# Side-chain swaps in a nanobody against a bacterial DUF2283 domain-containing protein

Target sequence: MNDKVRILLSSDSDYEKLVAEIYYEDKFIGLLNQDDGLDCMKIEFPDQNVQENLVLRKVDLAIFEKALKEAKRKISTVSVA

Starting nanobody, numbered sequentially along the chain: EVQLLESGGGEVQPGGSLRLSCAASGFTISLLVMHWYRQAPGKQREWVSTIADMDDTSYAESVKGRFTISRDNAKNTLYLQMSSLRAEDTAVYYCARRNGIRPEDSVWGQGTLVTVKP

Backbone model:
């Protein structure tokens, strides 16, 4: 995994189940939630009114693909344990 | 009301140690992603360390092996143990609970100053 990508698990009260927050360095990319089940995960992106210096709206496709794969893996591993 | 309150900053000599504390009120930190950031004068805020659910910890390369993030769930307090301090570690340190979807809902502390004297 790219050293700058961080996959961070959280039990946020806005969600019923564990979520995975995806960062590149200090910038937020998106949140993977599983409220509809592990076979129907959703990715959420920052709201349109968000300060741009805290989010990353353009990311290298290969990096994003690997980040999603790792996020799915981490959330699935913890959810079945 | 939701609040984060940092403490433990001060002046130290190079090679010294400090432990920063971040007391949370109005929410429970035990299952959340919590971060430490720092901002040196004239520079952008820089990520330092993160603790996530299951006590999954990570660190910026510049602090790996020298800093340790932890939390005490009974005290609802986040810590940053800093050792082998260098002049470049001089900064105001902030703890944060970020909301990436709605950053305006993020909670940031007021900061605590760490000064490493040459």
């Amino acid at each position: 995994m790219n050293d700058k990508v961080r996959i961070l698990l959280s039990s946020d009260s806005d969600y019923e189940k564990l979520v995975a927050e995806i960062y590149y360095e200090d910038k937020f990319i998106g949140l993977l939630n599983q409220d509809d089940g592990l076979d129907c995960m959703k990715i959420e992106f920052p709201d349109q009114n968000v300060q741009e210096n805290l989010v990353l709206r353009k990311v290298d496709l290969a990096i994003f693909e690997k980040a999603l794969k790792e996020a799915k893996r981490k959330i699935s591993t913890v959810s079945v344990a | 009301e939701v609040q984060l309150l940092e403490s433990g900053g001060g002046e130290v000599q190079p090679g010294g140690s400090l432990r920063l504390s971040c007391a949370a009120s109005g929410f429970t930190i035990s299952l959340l992603v919590m971060h430490w950031y720092r901002q040196a004068p004239g520079k952008q805020r820089e990520w330092v360390s993160t603790i996530a659910d299951m006590d999954d910890t990570s660190y910026a390369e510049s602090v790996k092996g020298r800093f340790t993030i932890s939390r005490d769930n009974a005290k609802n307090t986040l810590y940053l143990q800093m050792s082998s301090l260098r002049a470049e570690d001089t900064a105001v340190y902030y703890c944060a609970r970020r909301n990436g979807i709605r950053p305006e809902d993020s909670v940031w502390g007021q900061g605590t100053l760490v000064t490493v004297k040459p």

Nothing here was measured experimentally; all structures and effects on binding are computational predictions.

## 1. Asn99His

The Asn99His swap in the binder's CDR3 loop gave a predicted loss against the starting parent sequence. Asn99 had made no steady contact with the target, and the new complex could not be modelled reliably, so the contacts did not explain the result.

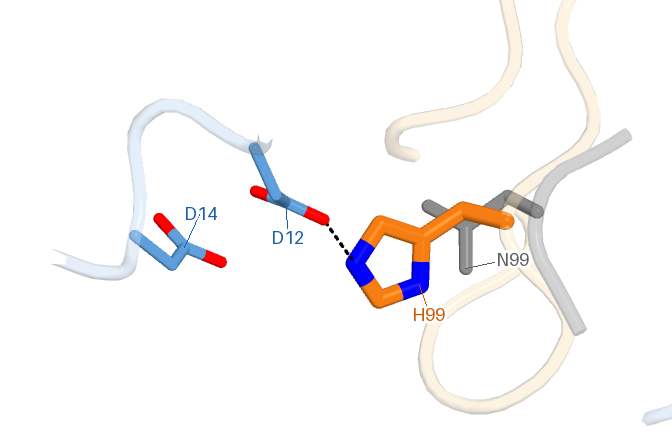
Binder Asn99His near target Asp12 and Asp14, with the old side chain in gray, the new one in orange and target residues in blue. Each close-up shows one of several predicted models, with close polar atoms joined by dashes; the text follows the consensus of the predictions, so the two can differ.

## 2. Leu32His + Met54Val + Arg98Leu

Leu32His + Met54Val + Arg98Leu, one swap in each CDR, produced a predicted loss. In the parent sequence, Leu32 only grazed the target, Met54 rested on target Val78, and Arg98 lay against target Tyr23 while hydrogen bonding to the backbone of target Asp26 and Leu54. The design had no dependable structure, and no single swap could be blamed.

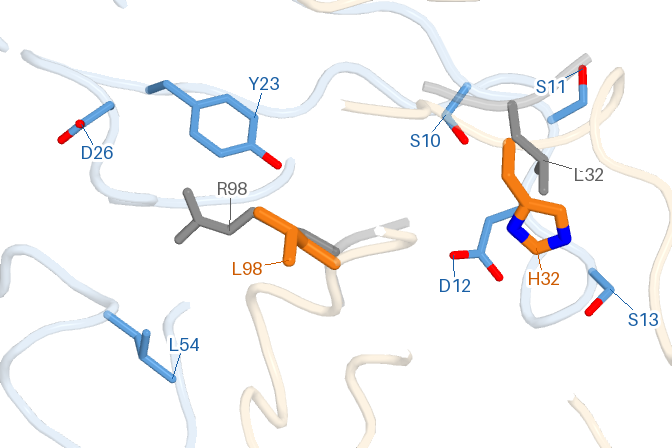
Arg98Leu and Leu32His, with target Ser10, Ser11, Asp12, Tyr23, Asp26 and Leu54.

## 3. Arg102Ile

A predicted loss followed Arg102Ile in CDR3. The arginine had formed a salt bridge with Asp14 in a target loop. Isoleucine has no charge to offer a carboxylate, which may explain the result, although its placement was uncertain.

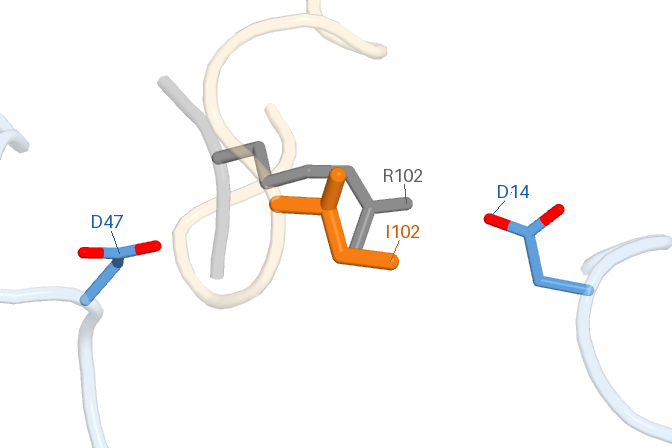
Arg102Ile beside target Asp14 and Asp47.

## 4. Ile101Val

Shortening a CDR3 side chain with Ile101Val led to a predicted loss. Ile101 had nestled against target Phe28, Leu31, Glu44 and Phe45, with a backbone hydrogen bond to Asp47. Valine, one carbon smaller, might fill that site less well, but there was no reliable model to confirm it.

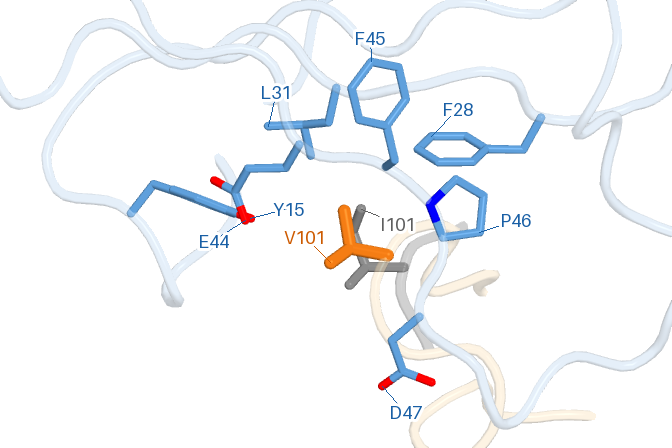
Ile101Val among target Phe28, Leu31, Glu44, Phe45 and Asp47.

## 5. Val33Thr

For Val33Thr in CDR1, the predicted loss was large. Val33 had sat against the target strand residues Leu8 and Glu21. Threonine has a similar shape but replaces a methyl group with a hydroxyl, which is plausibly costly to bury beside leucine. This design could not be placed on the target with confidence.

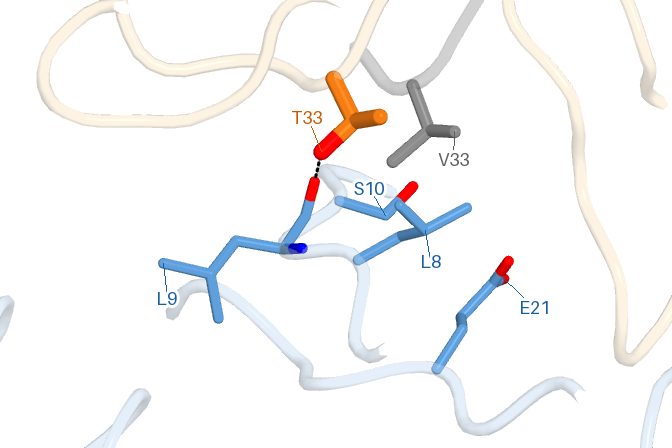
Val33Thr with target Leu8, Leu9, Ser10 and Glu21.

## 6. Asp56Gln

Asp56Gln in CDR2 came out as a predicted loss. The aspartate had paired with Lys74 on a target helix. The new binding geometry was unresolved, but neutral glutamine cannot form a salt bridge, suggesting that the charge mattered.

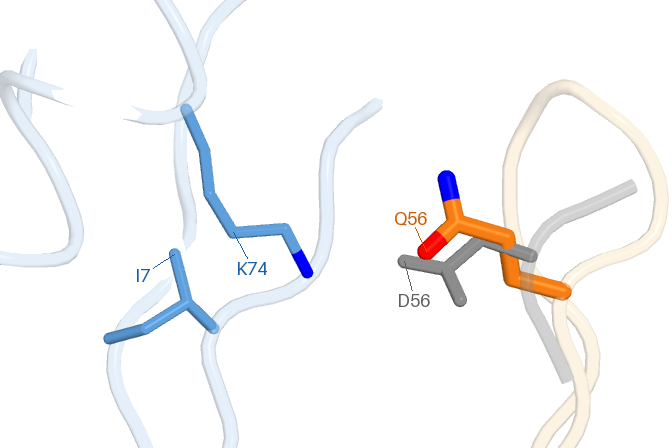
Asp56Gln near target Ile7 and Lys74.

## 7. Met54Asp

Met54Asp, also in CDR2, brought a large predicted loss. Methionine had covered the target's helical Val78, and aspartate would be a poor partner for that nonpolar surface because its charge prefers water. This remained an inference, as no trustworthy complex emerged.

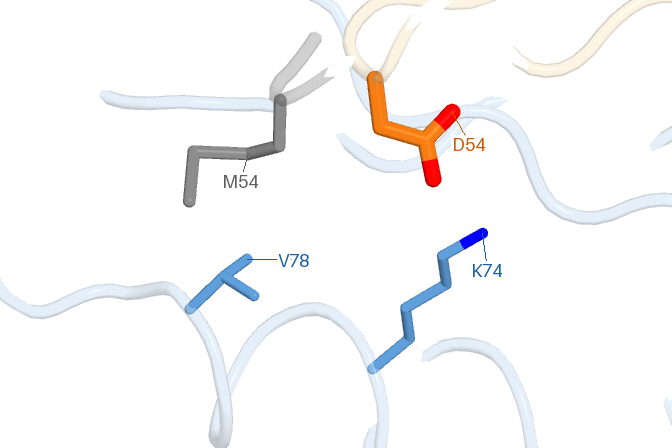
Met54Asp beside target Lys74 and Val78.

## 8. Asp53Phe

The CDR2 swap Asp53Phe gave a predicted gain. Phenylalanine kept the backbone hydrogen bond and packing with target Leu9, gave up a hydrogen bond to Ser11, and reached Leu18 and Val78. An aromatic ring probably suited this hydrophobic patch better than a carboxylate.

Elsewhere, target Asp26 acquired a hydrogen bond from binder Tyr37 and a salt bridge from binder Arg98, while binder His35 lost contact with target Tyr23. This design became the parent sequence.

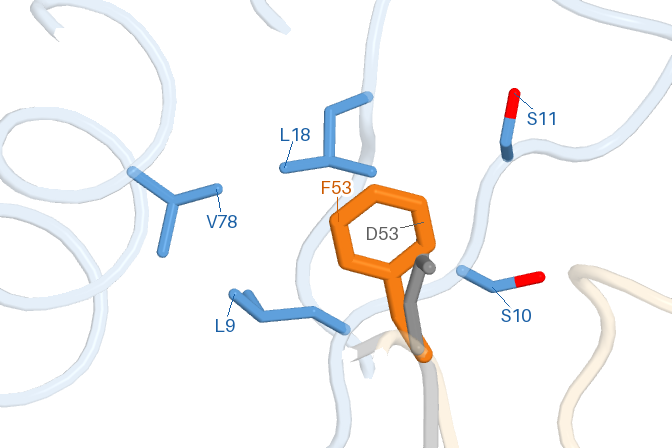
Asp53Phe among target Leu9, Ser11, Leu18 and Val78.

## 9. Leu31Gly

Removing a CDR1 side chain with Leu31Gly yielded a predicted gain. The leucine's packing against target Ser11 disappeared, but the backbone hydrogen bond to that residue survived. Glycine's flexibility may have let the loop settle more comfortably.

Binder Val33 now touched target Ser10 and binder Arg98 lay against target Tyr23, while binder Trp47 left target Asp26. The swap joined Asp53Phe in the parent sequence.

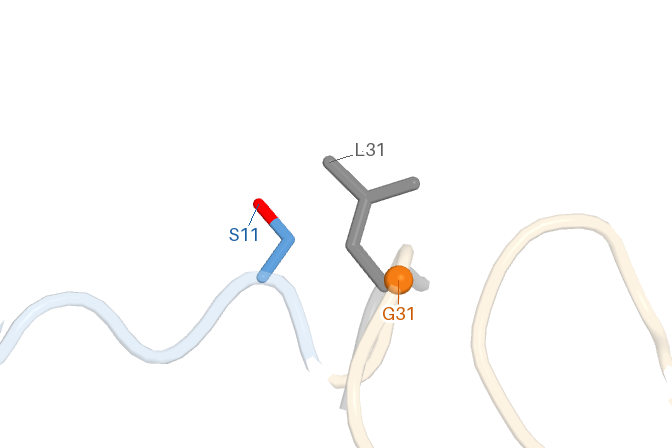
Leu31Gly next to target Ser11.

## 10. Gly100Ala

A large predicted loss came with Gly100Ala in CDR3. Glycine had only skimmed target Phe28, Pro46 and Val55, whereas alanine pressed against Phe28 and Val50 and made a backbone hydrogen bond to Asp47.

Other contacts appeared too, but hydrogen bonds from binder Tyr37 to target Asp26 and from binder Thr50 to target Arg6 vanished. These exchanges did not clearly explain so large an effect: added contacts need not mean a better design.

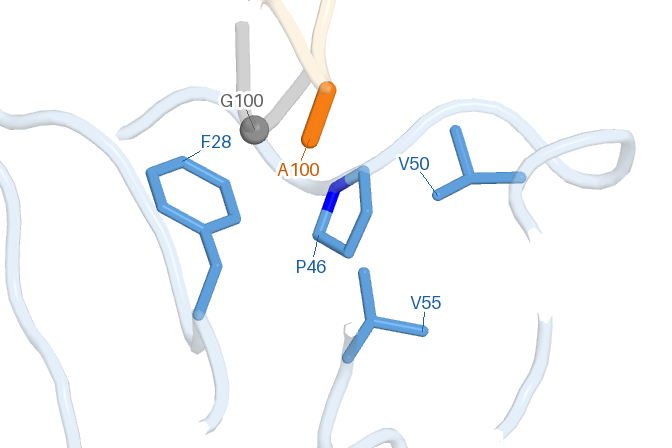
Gly100Ala with target Phe28, Pro46, Val50 and Val55.

## 11. Leu32Ala + Gly100Leu + Ile101Pro

Together, Leu32Ala + Gly100Leu + Ile101Pro caused a large predicted loss. Ala32 gave up the leucine's packing against target Asp12, and Leu100 made the same contacts as Ala100 had. Pro101 still met target Phe28 and Glu44 and added Leu31, but lost Phe45 and the backbone hydrogen bond to Asp47. Proline lacks an amide hydrogen and restricts the backbone, making it a plausible contributor, though its effect was not isolated.

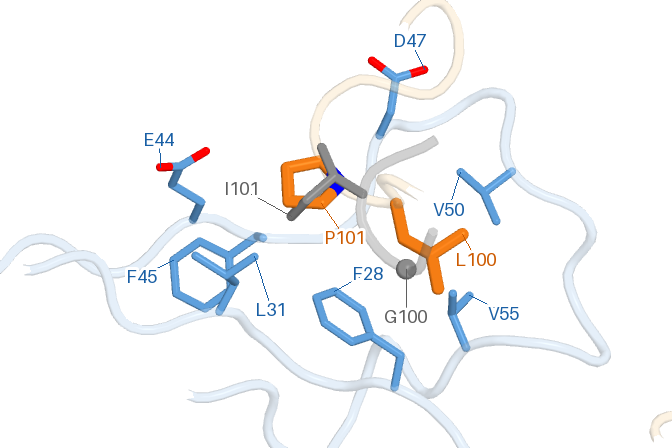
Ile101Pro and Gly100Leu among target Phe28, Leu31, Glu44, Phe45, Asp47 and Val50.

## 12. Arg98Leu

On its own, Arg98Leu registered a predicted loss. This CDR3 arginine had supplied packing against target Tyr23, a salt bridge with Asp26, and hydrogen bonds to the backbone of Asp26 and Leu54. Leucine found no lasting partner, so the likely cost was removing those interactions without compensation. Binder Glu104 also came close to the like-charged target Asp47.

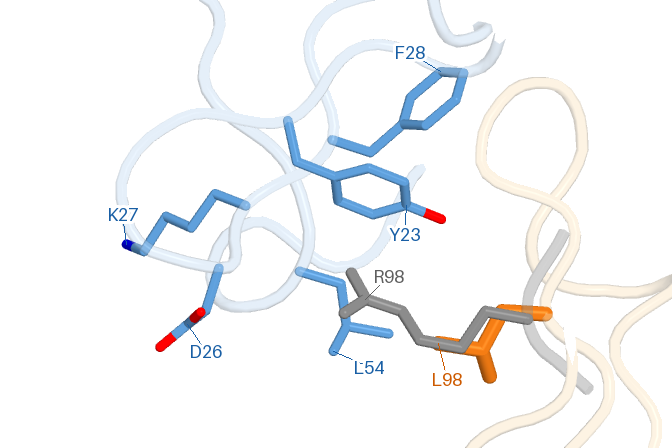
Arg98Leu near target Tyr23, Asp26, Phe28 and Leu54.

## 13. Ile101Leu

Ile101Leu left predicted binding essentially unchanged. Leucine preserved the contacts with target Phe28, Glu44 and Phe45 and the backbone bond to Asp47, and also touched target Leu31. Considered alongside Ile101Val, this suggested that hydrophobic bulk mattered more here than the exact branching. The parent sequence kept isoleucine.

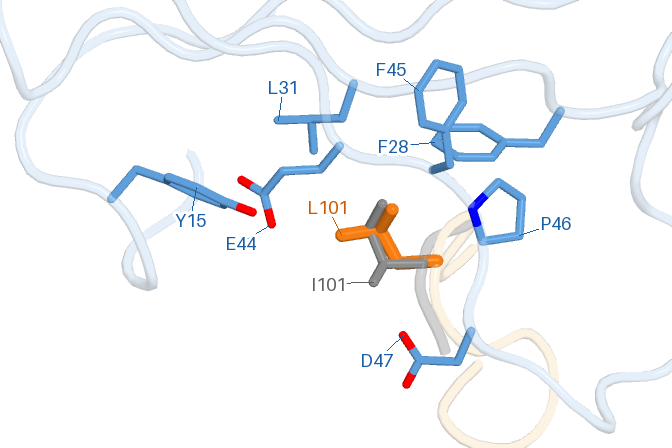
Ile101Leu among target Phe28, Leu31, Glu44, Phe45 and Asp47.

## 14. Thr50Tyr + Phe53Tyr + Pro103Val

The design carrying Thr50Tyr + Phe53Tyr + Pro103Val showed a predicted loss. In CDR2, Tyr50 stayed against target Leu8 but traded a hydrogen bond to Arg6 for packing, while Tyr53 reproduced the phenylalanine's contacts. In CDR3, Val103 held target Val50 but lost Leu54. The altered contacts made binder positions 50 and 103 the likelier causes, although neither was tested alone.

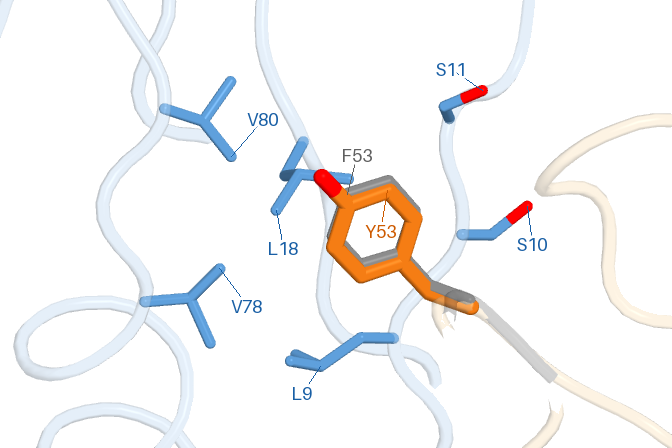
Phe53Tyr with target Leu9, Ser11, Leu18, Val78 and Val80.

## 15. Arg97Tyr

Arg97Tyr in CDR3 resulted in a large predicted loss. The salt bridge to Asp12 in a target loop disappeared, and tyrosine established no stable contact in its place. Binder Tyr37 also let go of target Asp26. The acidic loop appeared to need a positive partner at this position.

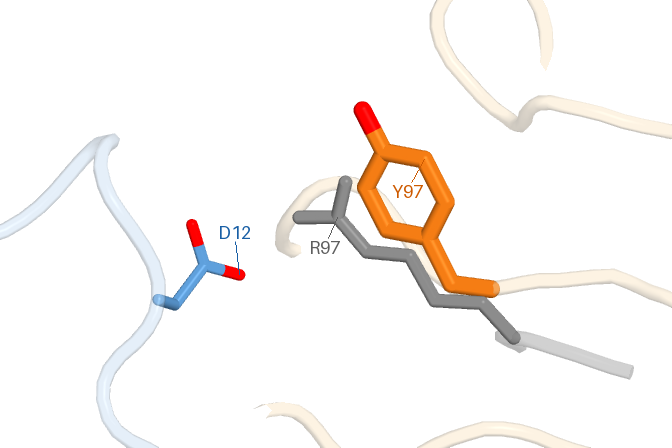
Arg97Tyr beside target Asp12.

## 16. Phe53Tyr + Arg98Ile + Gly100Tyr

Phe53Tyr + Arg98Ile + Gly100Tyr delivered a predicted gain, and all three swaps were carried forward. Tyr53 kept the phenylalanine's contacts. Ile98 surrendered the arginine's polar interactions and leaned on target Leu54. Where glycine had hardly reached the target, Tyr100 packed against Tyr23, Phe28 and Val55, hydrogen bonded to Tyr23, and made a backbone bond to Asp47.

Tyrosine's reach to target Tyr23, which alanine and leucine at position 100 lacked, may have offset the missing arginine, but no design isolated that effect. The hydrogen bonds from binder Tyr37 and Thr50 vanished here too, so their absence alone was unlikely to explain design 10.

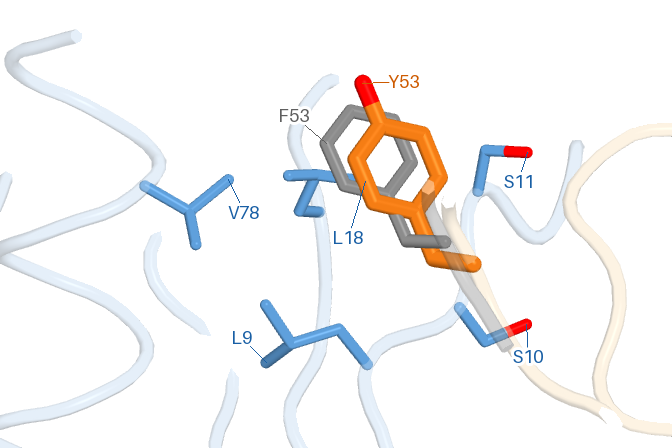
Phe53Tyr among target Leu9, Ser10, Ser11, Leu18 and Val78.

## What this target wants from a binder

Design 16 was the best overall. It differed from the start by Leu31Gly + Asp53Tyr + Arg98Ile + Gly100Tyr, which amounted to a large predicted gain with a confidently modelled interface.

Final sequence: EVQLLESGGGEVQPGGSLRLSCAASGFTISGLVMHWYRQAPGKQREWVSTIAYMDDTSYAESVKGRFTISRDNAKNTLYLQMSSLRAEDTAVYYCARINYIRPEDSVWGQGTLVTVKP

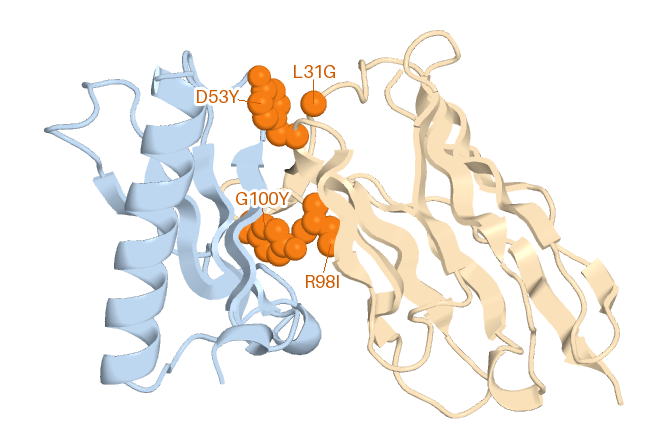
The whole final complex, with the target in pale blue, the binder in pale orange and side chains that differ from the start as orange spheres.

In CDR1 and CDR2, the predictions favored nonpolar cover for the target's hydrophobic surface: an aromatic ring at binder position 53 against target Leu9, Leu18 and Val78, valine at 33 against target Leu8, and methionine over aspartate at 54. Backbone hydrogen bonds tied binder positions 31 and 53 to target Ser11 and Leu9, with glycine preferred to leucine at 31.

In CDR3, they favored isoleucine or leucine at 101, and tyrosine at 100 in the company of isoleucine at 98. They also favored keeping two charge pairs, binder Arg97 with target Asp12 and binder Asp56 with target Lys74. Arginine was preferred to isoleucine at 102, although its salt bridge was not among the final contacts.

The predictions argued against breaking those charge pairs, putting polar groups at binder positions 33 or 54, shrinking 101, using histidine at 99 or alanine at 100, and removing Arg98 with nothing to take over its contacts.